# Side-chain edits in a minibinder against chorismate mutase

The target is chorismate mutase.

Target sequence: MTAVRGIRGATTVEVDDPEGIVDATGEMLSALIEANGIDPEQVAGAWFTTSPDLHSEFPAVAARRLGWVDVPLICGQEMDVPYANTRSIPRCVRVLILVNTERSQREVHHVYLRGARAIKEELERARSGRLPEPATAVHGPRPSEVH

Starting binder sequence: GIKESQEDLEKLYEAMLKGGLGSKTEARIFKSRMFARAFVIGSEEFENLIKDAAEKVGAAPSPEAAAKALDEFRKKADKLFEEWLKKKR

Here is the predicted structure of the unmutated complex.
């Protein structure tokens, strides 16, 4: 039975420049496409965010270059939460992709690349019941710290 | 370049459907994966592999020949992608 599932991704960019943002976002999207077998026709939409230190280009440009021309896309900036900034991942691009699929929520594959791999580590510790709260777990889009 | 690869992958997609090499959804997913690989690898070698596959699958004299040509493309594309992944580590 087809349902809407959420697929998350995150990566980092070495410097705030347009080509760097598009390349890192394209790499992340390509890994998500590979891991999940994403058919663009089944994508209901995608929401991109950047941390405040990235503002030179829309990460959604990478999706358009990958042929997602009919997919609704939105780009936003993560909340700048000053008391949490020393614990956030710098130069981070995040995505939430909503797909129509027959897979369950546990069957979709989330992707965390480069410096954003720290997010995956925190999620894995939380699932195992061991939950230290290092600064990298207090990122902008996660509900425990900013959502 | 990447635009030529997009056109070649459309040809490959159509050839897959004509040859009965998967459902429409499976062929779209395959096209999406190969285009994503072309985007990140960014090499003339991978782009030429796509072009060759589109030509061979499209010109195949039978569904069995089309399936064989597609399978050879998959193996080569997987090899180049794995090589690219190793460089990213």
């Amino acid at each position: 039975m087809t349902a809407v599932r959420g697929i998350r991704g995150a990566t980092t960019v070495e410097v705030d420049d347009p080509e760097g943002i598009v390349d890192a976002t394209g790499e992340m999207l390509s890994a998500l496409i590979e891991a999940n077998g994403i058919d663009p026709e089944q994508v209901a939409g995608a929401w991109f965010t950047t941390s405040p230190d990235l503002h030179s280009e829309f990460p959604a440009v990478a999706a358009r270059r990958l042929g997602w021309v009919d997919v609704p896309l939105i780009c936003g900036q993560e909340m700048d939460v000053p008391y949490a900034n020393t614990r956030s991942i710098p130069r981070c691009v995040r995505v939430l992709i909503l797909v129509n699929t027959e897979r369950s929520q546990r069957e979709v594959h989330h992707v965390y690349l480069r410096g954003a791999r720290a997010i995956k580590e925190e999620l894995e510790r939380a699932r195992s019941g061991r939950l230290p709260e290092p600064a990298t777990a207090v990122h902008g889009p996660r509900p425990s710290e900013v959502h | 370049g990447i635009k030529e690869s997009q056109e070649d992958l459309e040809k490959l997609y159509e050839a897959m459907l004509k040859g009965g090499l998967g459902s429409k959804t499976e062929a779209r997913i395959f096209k999406s994966r190969m285009f994503a690989r072309a985007f990140v690898i960014g090499s003339e070698e991978f782009e030429n592999l796509i072009k060759d596959a589109a030509e061979k699958v499209g010109a195949a004299p039978s569904p069995e020949a089309a399936a064989k040509a597609l399978d050879e493309f998959r193996k080569k594309a997987d090899k180049l992608f794995e090589e690219w992944l190793k460089k990213k580590r």

All structures and binding effects here are computed rather than measured, and they may be mistaken.

## Mutant 1: A36K

The predicted effect of A36K on binding is severely detrimental. In the parent, meaning the best design so far, Ala36 of binder helix 2 rests against the target's Ser30 and Ile33, and its backbone hydrogen-bonds to Ser30. With lysine there, the binder cannot be placed reliably on the target. The two helices probably sit too close for a long, charged side chain, and alanine stays.

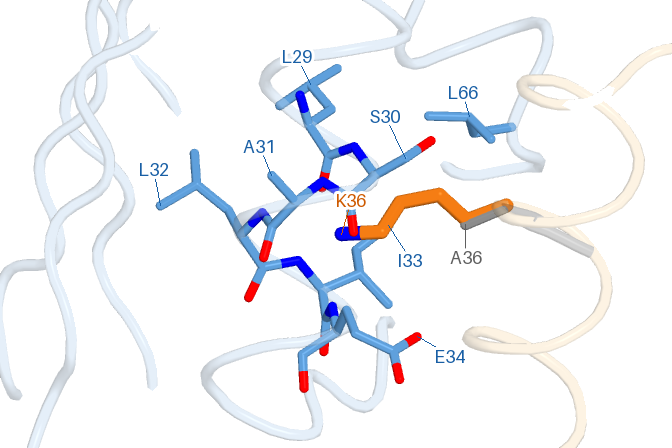
A36K laid onto the parent's pose, with the old side chain gray, the new one orange and target residues, including Ser30, Ile33 and Glu34, blue. The close-ups each come from a single predicted structure, whose polar contacts are dashed; a bond that most other predictions lack is treated as absent in the text.

## Mutant 2: L85K

The L85K edit is expected to leave the binder better able to bind the target. Neither leucine nor lysine at this helix 4 position keeps a steady contact with the target, so contacts do not explain the gain. Added positive charge may suit a target site rich in acidic residues. This mutant becomes the parent.

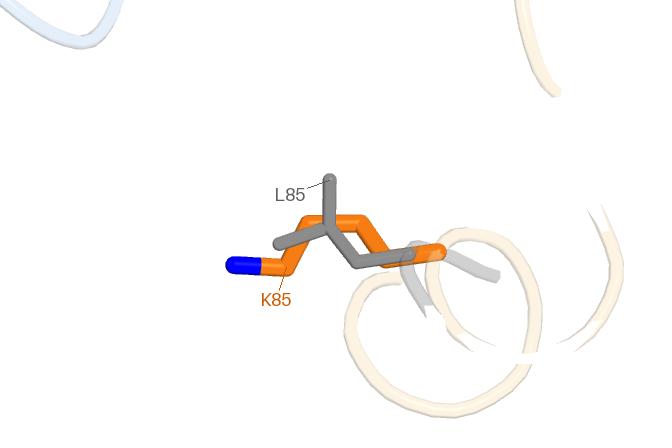
L85K on the binder, with no target residue near enough to be drawn.

## Mutant 3: Q6T

In mutant Q6T, predicted target binding is diminished. Gln6, in binder helix 1, only grazes the target's loop residue Gly67, and the shorter threonine has no lasting contact. So faint a touch hardly explains the loss, though threonine's lower preference for helices might contribute. The parent keeps Gln6.

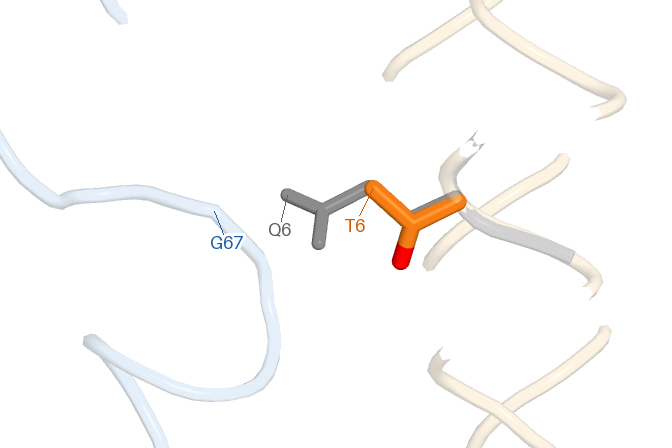
Q6T beside the target's Gly67.

## Mutant 4: R28L

The R28L mutant is modelled as a far weaker binder than the parent. Arg28, in binder helix 2, lies against the target's Asp39 and Glu41, where its positive charge complements their acidic side chains. The leucine mutant yields no trustworthy bound structure. A shorter, nonpolar side chain is presumably a poor partner for this charged patch, and the edit is dropped.

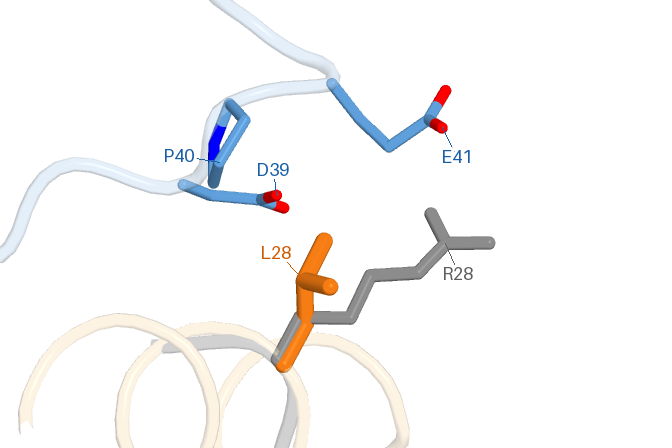
R28L laid onto the parent's pose, with the target's Asp39, Pro40 and Glu41.

## Mutant 5: V40N

The computed effect of V40N on binding is detrimental. Val40, in binder helix 2, lightly brushes Gly26, Glu27 and Ser30 on a target helix. Asparagine forms a hydrogen bond to Ser30, yet the design fares worse. A polar group must shed water to enter an interface, and the new bond may not repay that cost. Valine is retained.

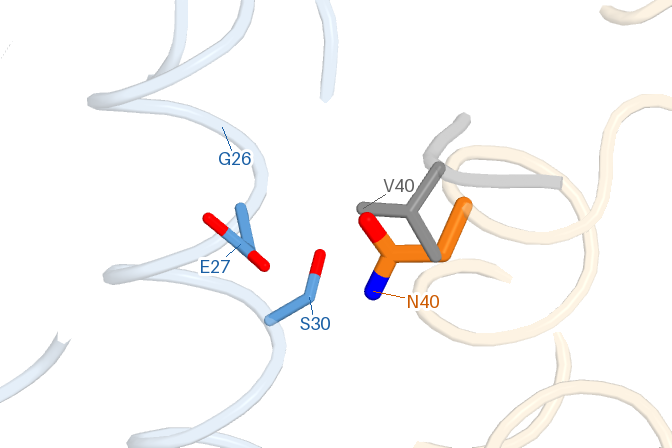
V40N with the target's Gly26, Glu27 and Ser30.

## Mutant 6: F39S

The F39S edit is predicted to leave the binder less able to bind the target. Phe39, in binder helix 2, fits against the target's Gly26, Arg65 and Leu66, whereas serine keeps only a glancing contact with Leu66. Glycine leaves room on a helix surface that a large ring can fill, so the loss probably reflects missing nonpolar coverage. Phe39 stays.

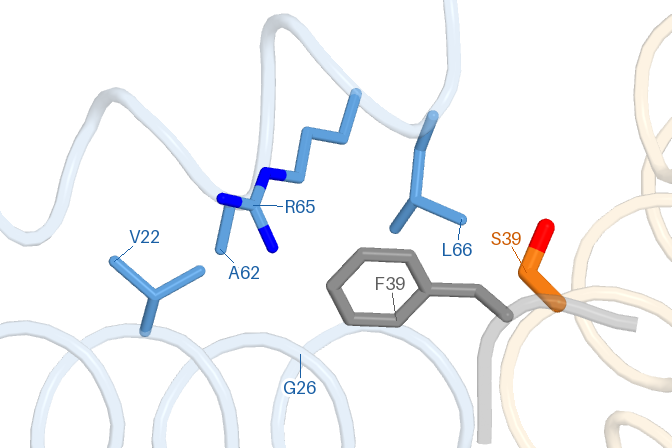
F39S among target residues including Gly26, Arg65 and Leu66.

## Mutant 7: S32I

With S32I, modelled target binding is sharply diminished. Ser32, in binder helix 2, hydrogen-bonds to the backbone of the target's Ile38 and sits against its Pro40. The mutant has no dependable placement on the target. Isoleucine both removes the hydroxyl and adds branched bulk, and either change could be responsible. The parent is unchanged.

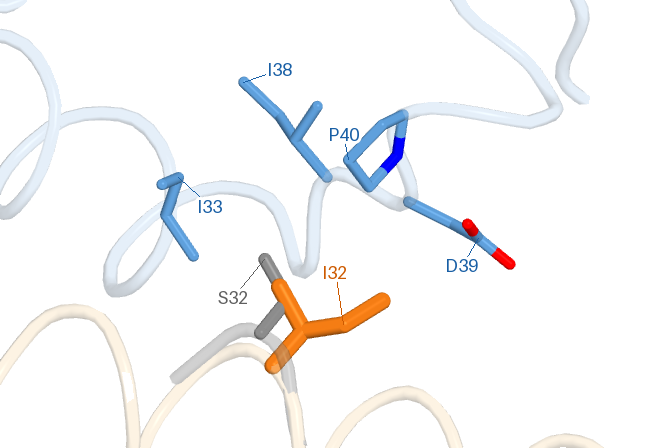
S32I near the target's Ile33, Ile38, Asp39 and Pro40.

## Mutant 8: V40K

The V40K mutant is predicted to be a much weaker binder than the parent. The binder's Val40 skims the target's Gly26, Glu27 and Ser30, but with lysine no convincing complex emerges. Having an acid such as Glu27 nearby does not ensure that a positive side chain can pair with it. As with asparagine, the result suggests a preference for a compact, nonpolar residue, and valine remains.

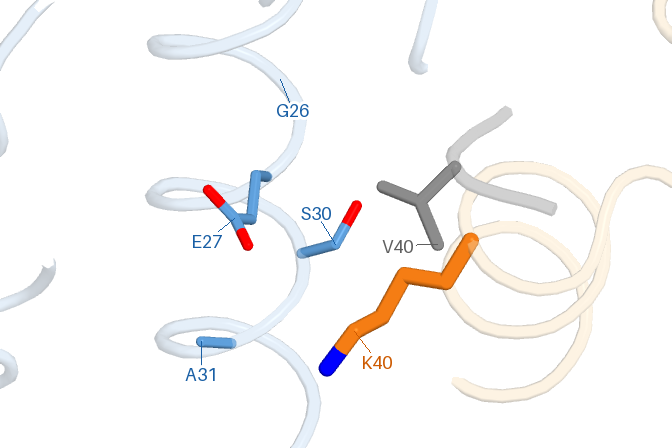
V40K with the target's Gly26, Glu27, Ser30 and Ala31.

## Mutant 9: G42K

The modelled effect of G42K on binding is favorable. Gly42, in a binder loop, has no steady contact with the target, while lysine reaches the target's helical Asp23 and forms a salt bridge. The likely benefit is that it extends the interface with a charge pair without giving up an existing side-chain contact. G42K joins L85K in the parent.

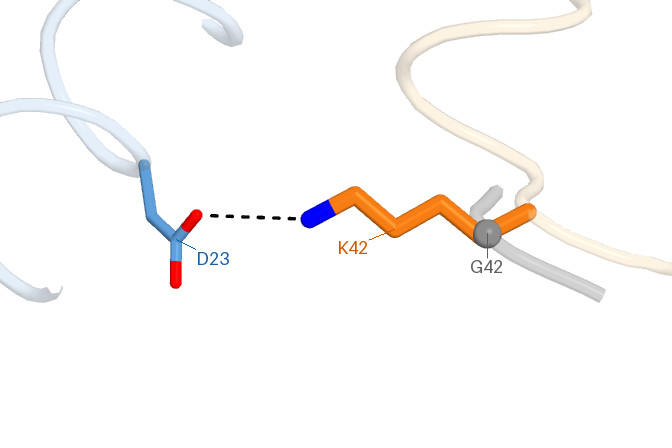
G42K beside the target's Asp23.

## Mutant 10: R37N

The R37N edit is expected to leave the binder far less able to bind the target. Arg37, in binder helix 2, forms a salt bridge with the target's Glu34, whereas the shorter, neutral asparagine hydrogen-bonds to the target's Ser30.

Neighboring contacts shift too. The binder's Ser32 and Arg33 lose their hydrogen bonds to the target backbone at Ile38 and Glu34, and its Ala36 leaves the target's Ile33. In exchange, binder Arg33 takes up a salt bridge with Glu34, while binder Ser32 and Val40 settle against the target's Pro40 and Ser30, respectively. These replacements apparently fall short, suggesting that Arg37 helps seat the whole helix. Arginine is kept.

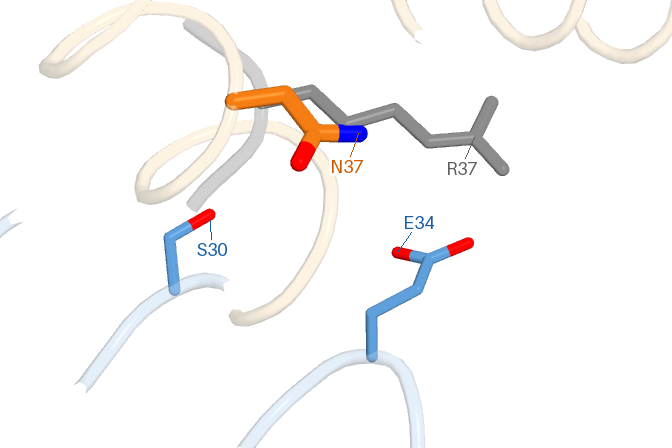
R37N with the target's Ser30 and Glu34.

## Mutant 11: F81Y

In mutant F81Y, predicted target binding is enhanced. Phe81, in binder helix 4, leans on the target's Glu34, and tyrosine does the same, so the contacts offer no clear explanation. Tyrosine keeps the ring and adds a hydroxyl, which may be more comfortable in these polar surroundings. The parent now carries L85K, G42K and F81Y.

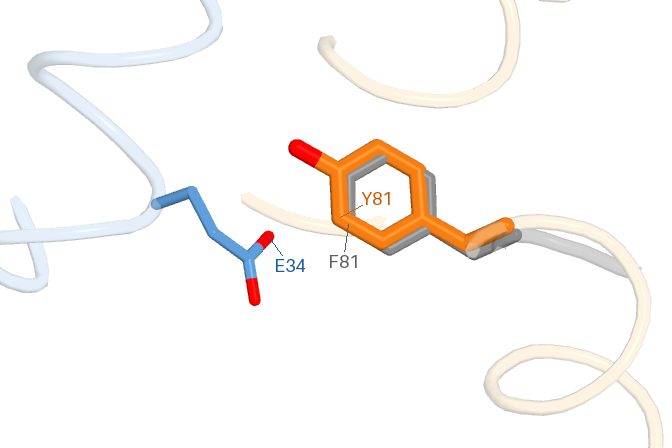
F81Y next to the target's Glu34.

## Mutant 12: V40S

The V40S mutant is computed to be a far weaker binder than the parent. Serine trades the light contacts of binder Val40 with the target's Gly26, Glu27 and Ser30 for a hydrogen bond to Ser30. Because serine is small, crowding alone cannot account for the losses at this position. Asparagine, lysine and serine are all polar, which points to valine's nonpolar character as the useful feature. The edit is discarded.

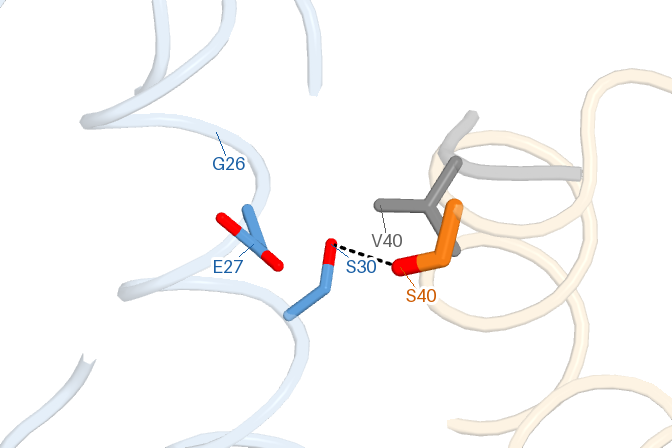
V40S alongside the target's Gly26, Glu27 and Ser30.

## Mutant 13: I29T

The effect of I29T on binding is predicted to be detrimental. Ile29, in binder helix 2, lies against Gly37 in a target loop, and threonine keeps that contact, leaving the cause uncertain. A smaller, more polar side chain may cover the glycine less well or give less support to the binder's helix. Isoleucine stays.

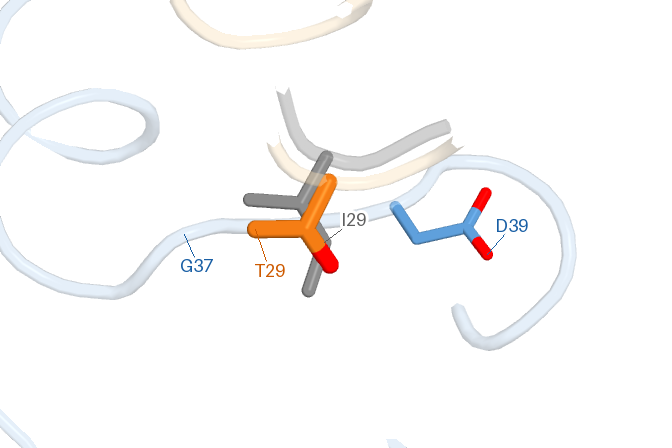
I29T near the target's Gly37 and Asp39.

## Mutant 14: R28Y

The R28Y edit is predicted to leave the binder much less able to bind the target. In the current parent, binder Arg28 rests on the target's Asp39 and forms a salt bridge with it. With tyrosine, the bound arrangement becomes uncertain. Neither leucine nor this larger, hydroxyl-bearing ring substitutes for arginine, so positive charge on a long, flexible side chain probably matters. Arg28 is retained.

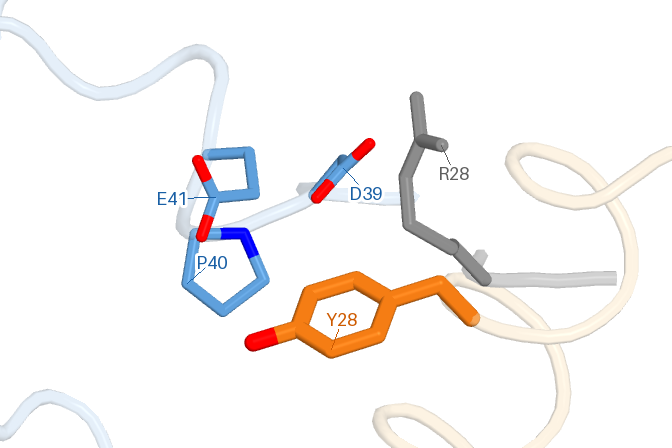
R28Y with the target's Asp39, Pro40 and Glu41.

## Mutant 15: R33W

With R33W, computed target binding is greatly diminished. Arg33, in binder helix 2, lies along the target's Glu34 and hydrogen-bonds to its backbone. Tryptophan contacts the target's Ile33 and Glu34 but lacks that bond.

Elsewhere, binder Ser32 loses its bond to the target's Ile38 backbone, and binder Ala36 loses both its bond to target Ser30 and its contact with Ile33. The binder's Ser32, Val40 and Trp84 instead meet the target's Pro40, Ser30 and Glu27, respectively. The bulky ring seems to nudge the helix out of its hydrogen-bonded position, and the edit is not kept.

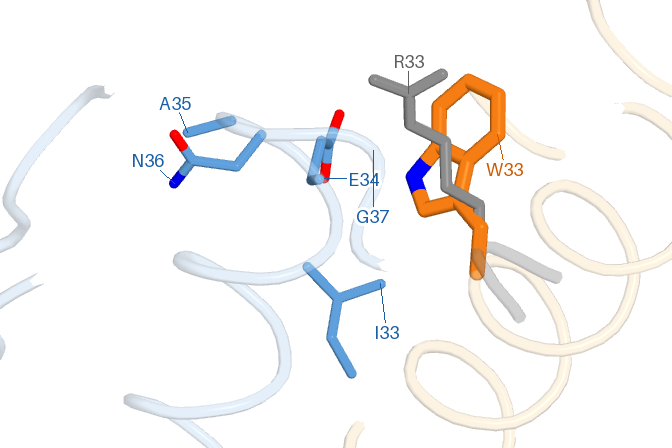
R33W beside target residues including Ile33, Glu34 and Gly37.

## Mutant 16: F35Q

The F35Q mutant is about the same as the parent in predicted binding. Phe35, in binder helix 2, sits against the target's Leu66, and glutamine preserves that contact. The binder's Gln6 also gains a hydrogen bond to the backbone of target Arg65. Either the ring is dispensable or the new bond offsets its loss. With no clear gain, Phe35 stays.

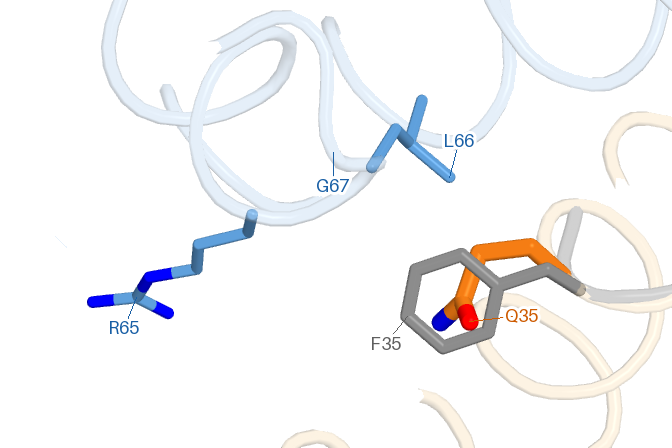
F35Q with the target's Arg65, Leu66 and Gly67.

## The best design

The best design is mutant 11, which combines G42K, F81Y and L85K. It is predicted to bind far better than the starting design, and its interface is modelled with confidence.

Final binder sequence: GIKESQEDLEKLYEAMLKGGLGSKTEARIFKSRMFARAFVIKSEEFENLIKDAAEKVGAAPSPEAAAKALDEFRKKADKLYEEWKKKKR

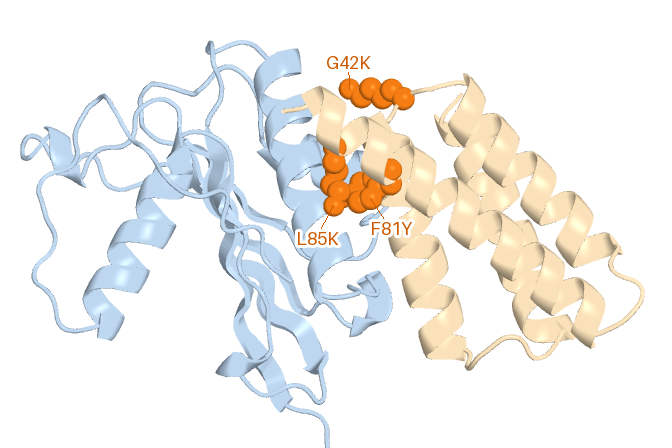
The whole final complex, with the target pale blue, the binder pale orange and the side chains from G42K, F81Y and L85K as orange spheres.

## What this target wants from a binder

The predictions favor an interface carried by binder helix 2, with long, positive side chains meeting the target's acids: Arg28 with target Asp39, Arg37 with target Glu34 and, from the adjoining loop, Lys42 with target Asp23. They also favor small residues at binder positions 32 and 36, and hydrogen bonds from Ser32 and Arg33 to the target backbone.

Nonpolar side chains are preferred at the binder's Ile29, Phe39 and Val40, while position 35 accepts either phenylalanine or glutamine. In binder helix 4, Tyr81 and Lys85 improve predicted binding for reasons the contacts leave open.

The predictions disfavor bulk at binder positions 32 and 36, neutral replacements for arginine at 28, 33 and 37, and polar residues at 29, 39 and 40. A new hydrogen bond is not enough in itself: every edit whose new residue gains one to the target's Ser30 is predicted to weaken binding.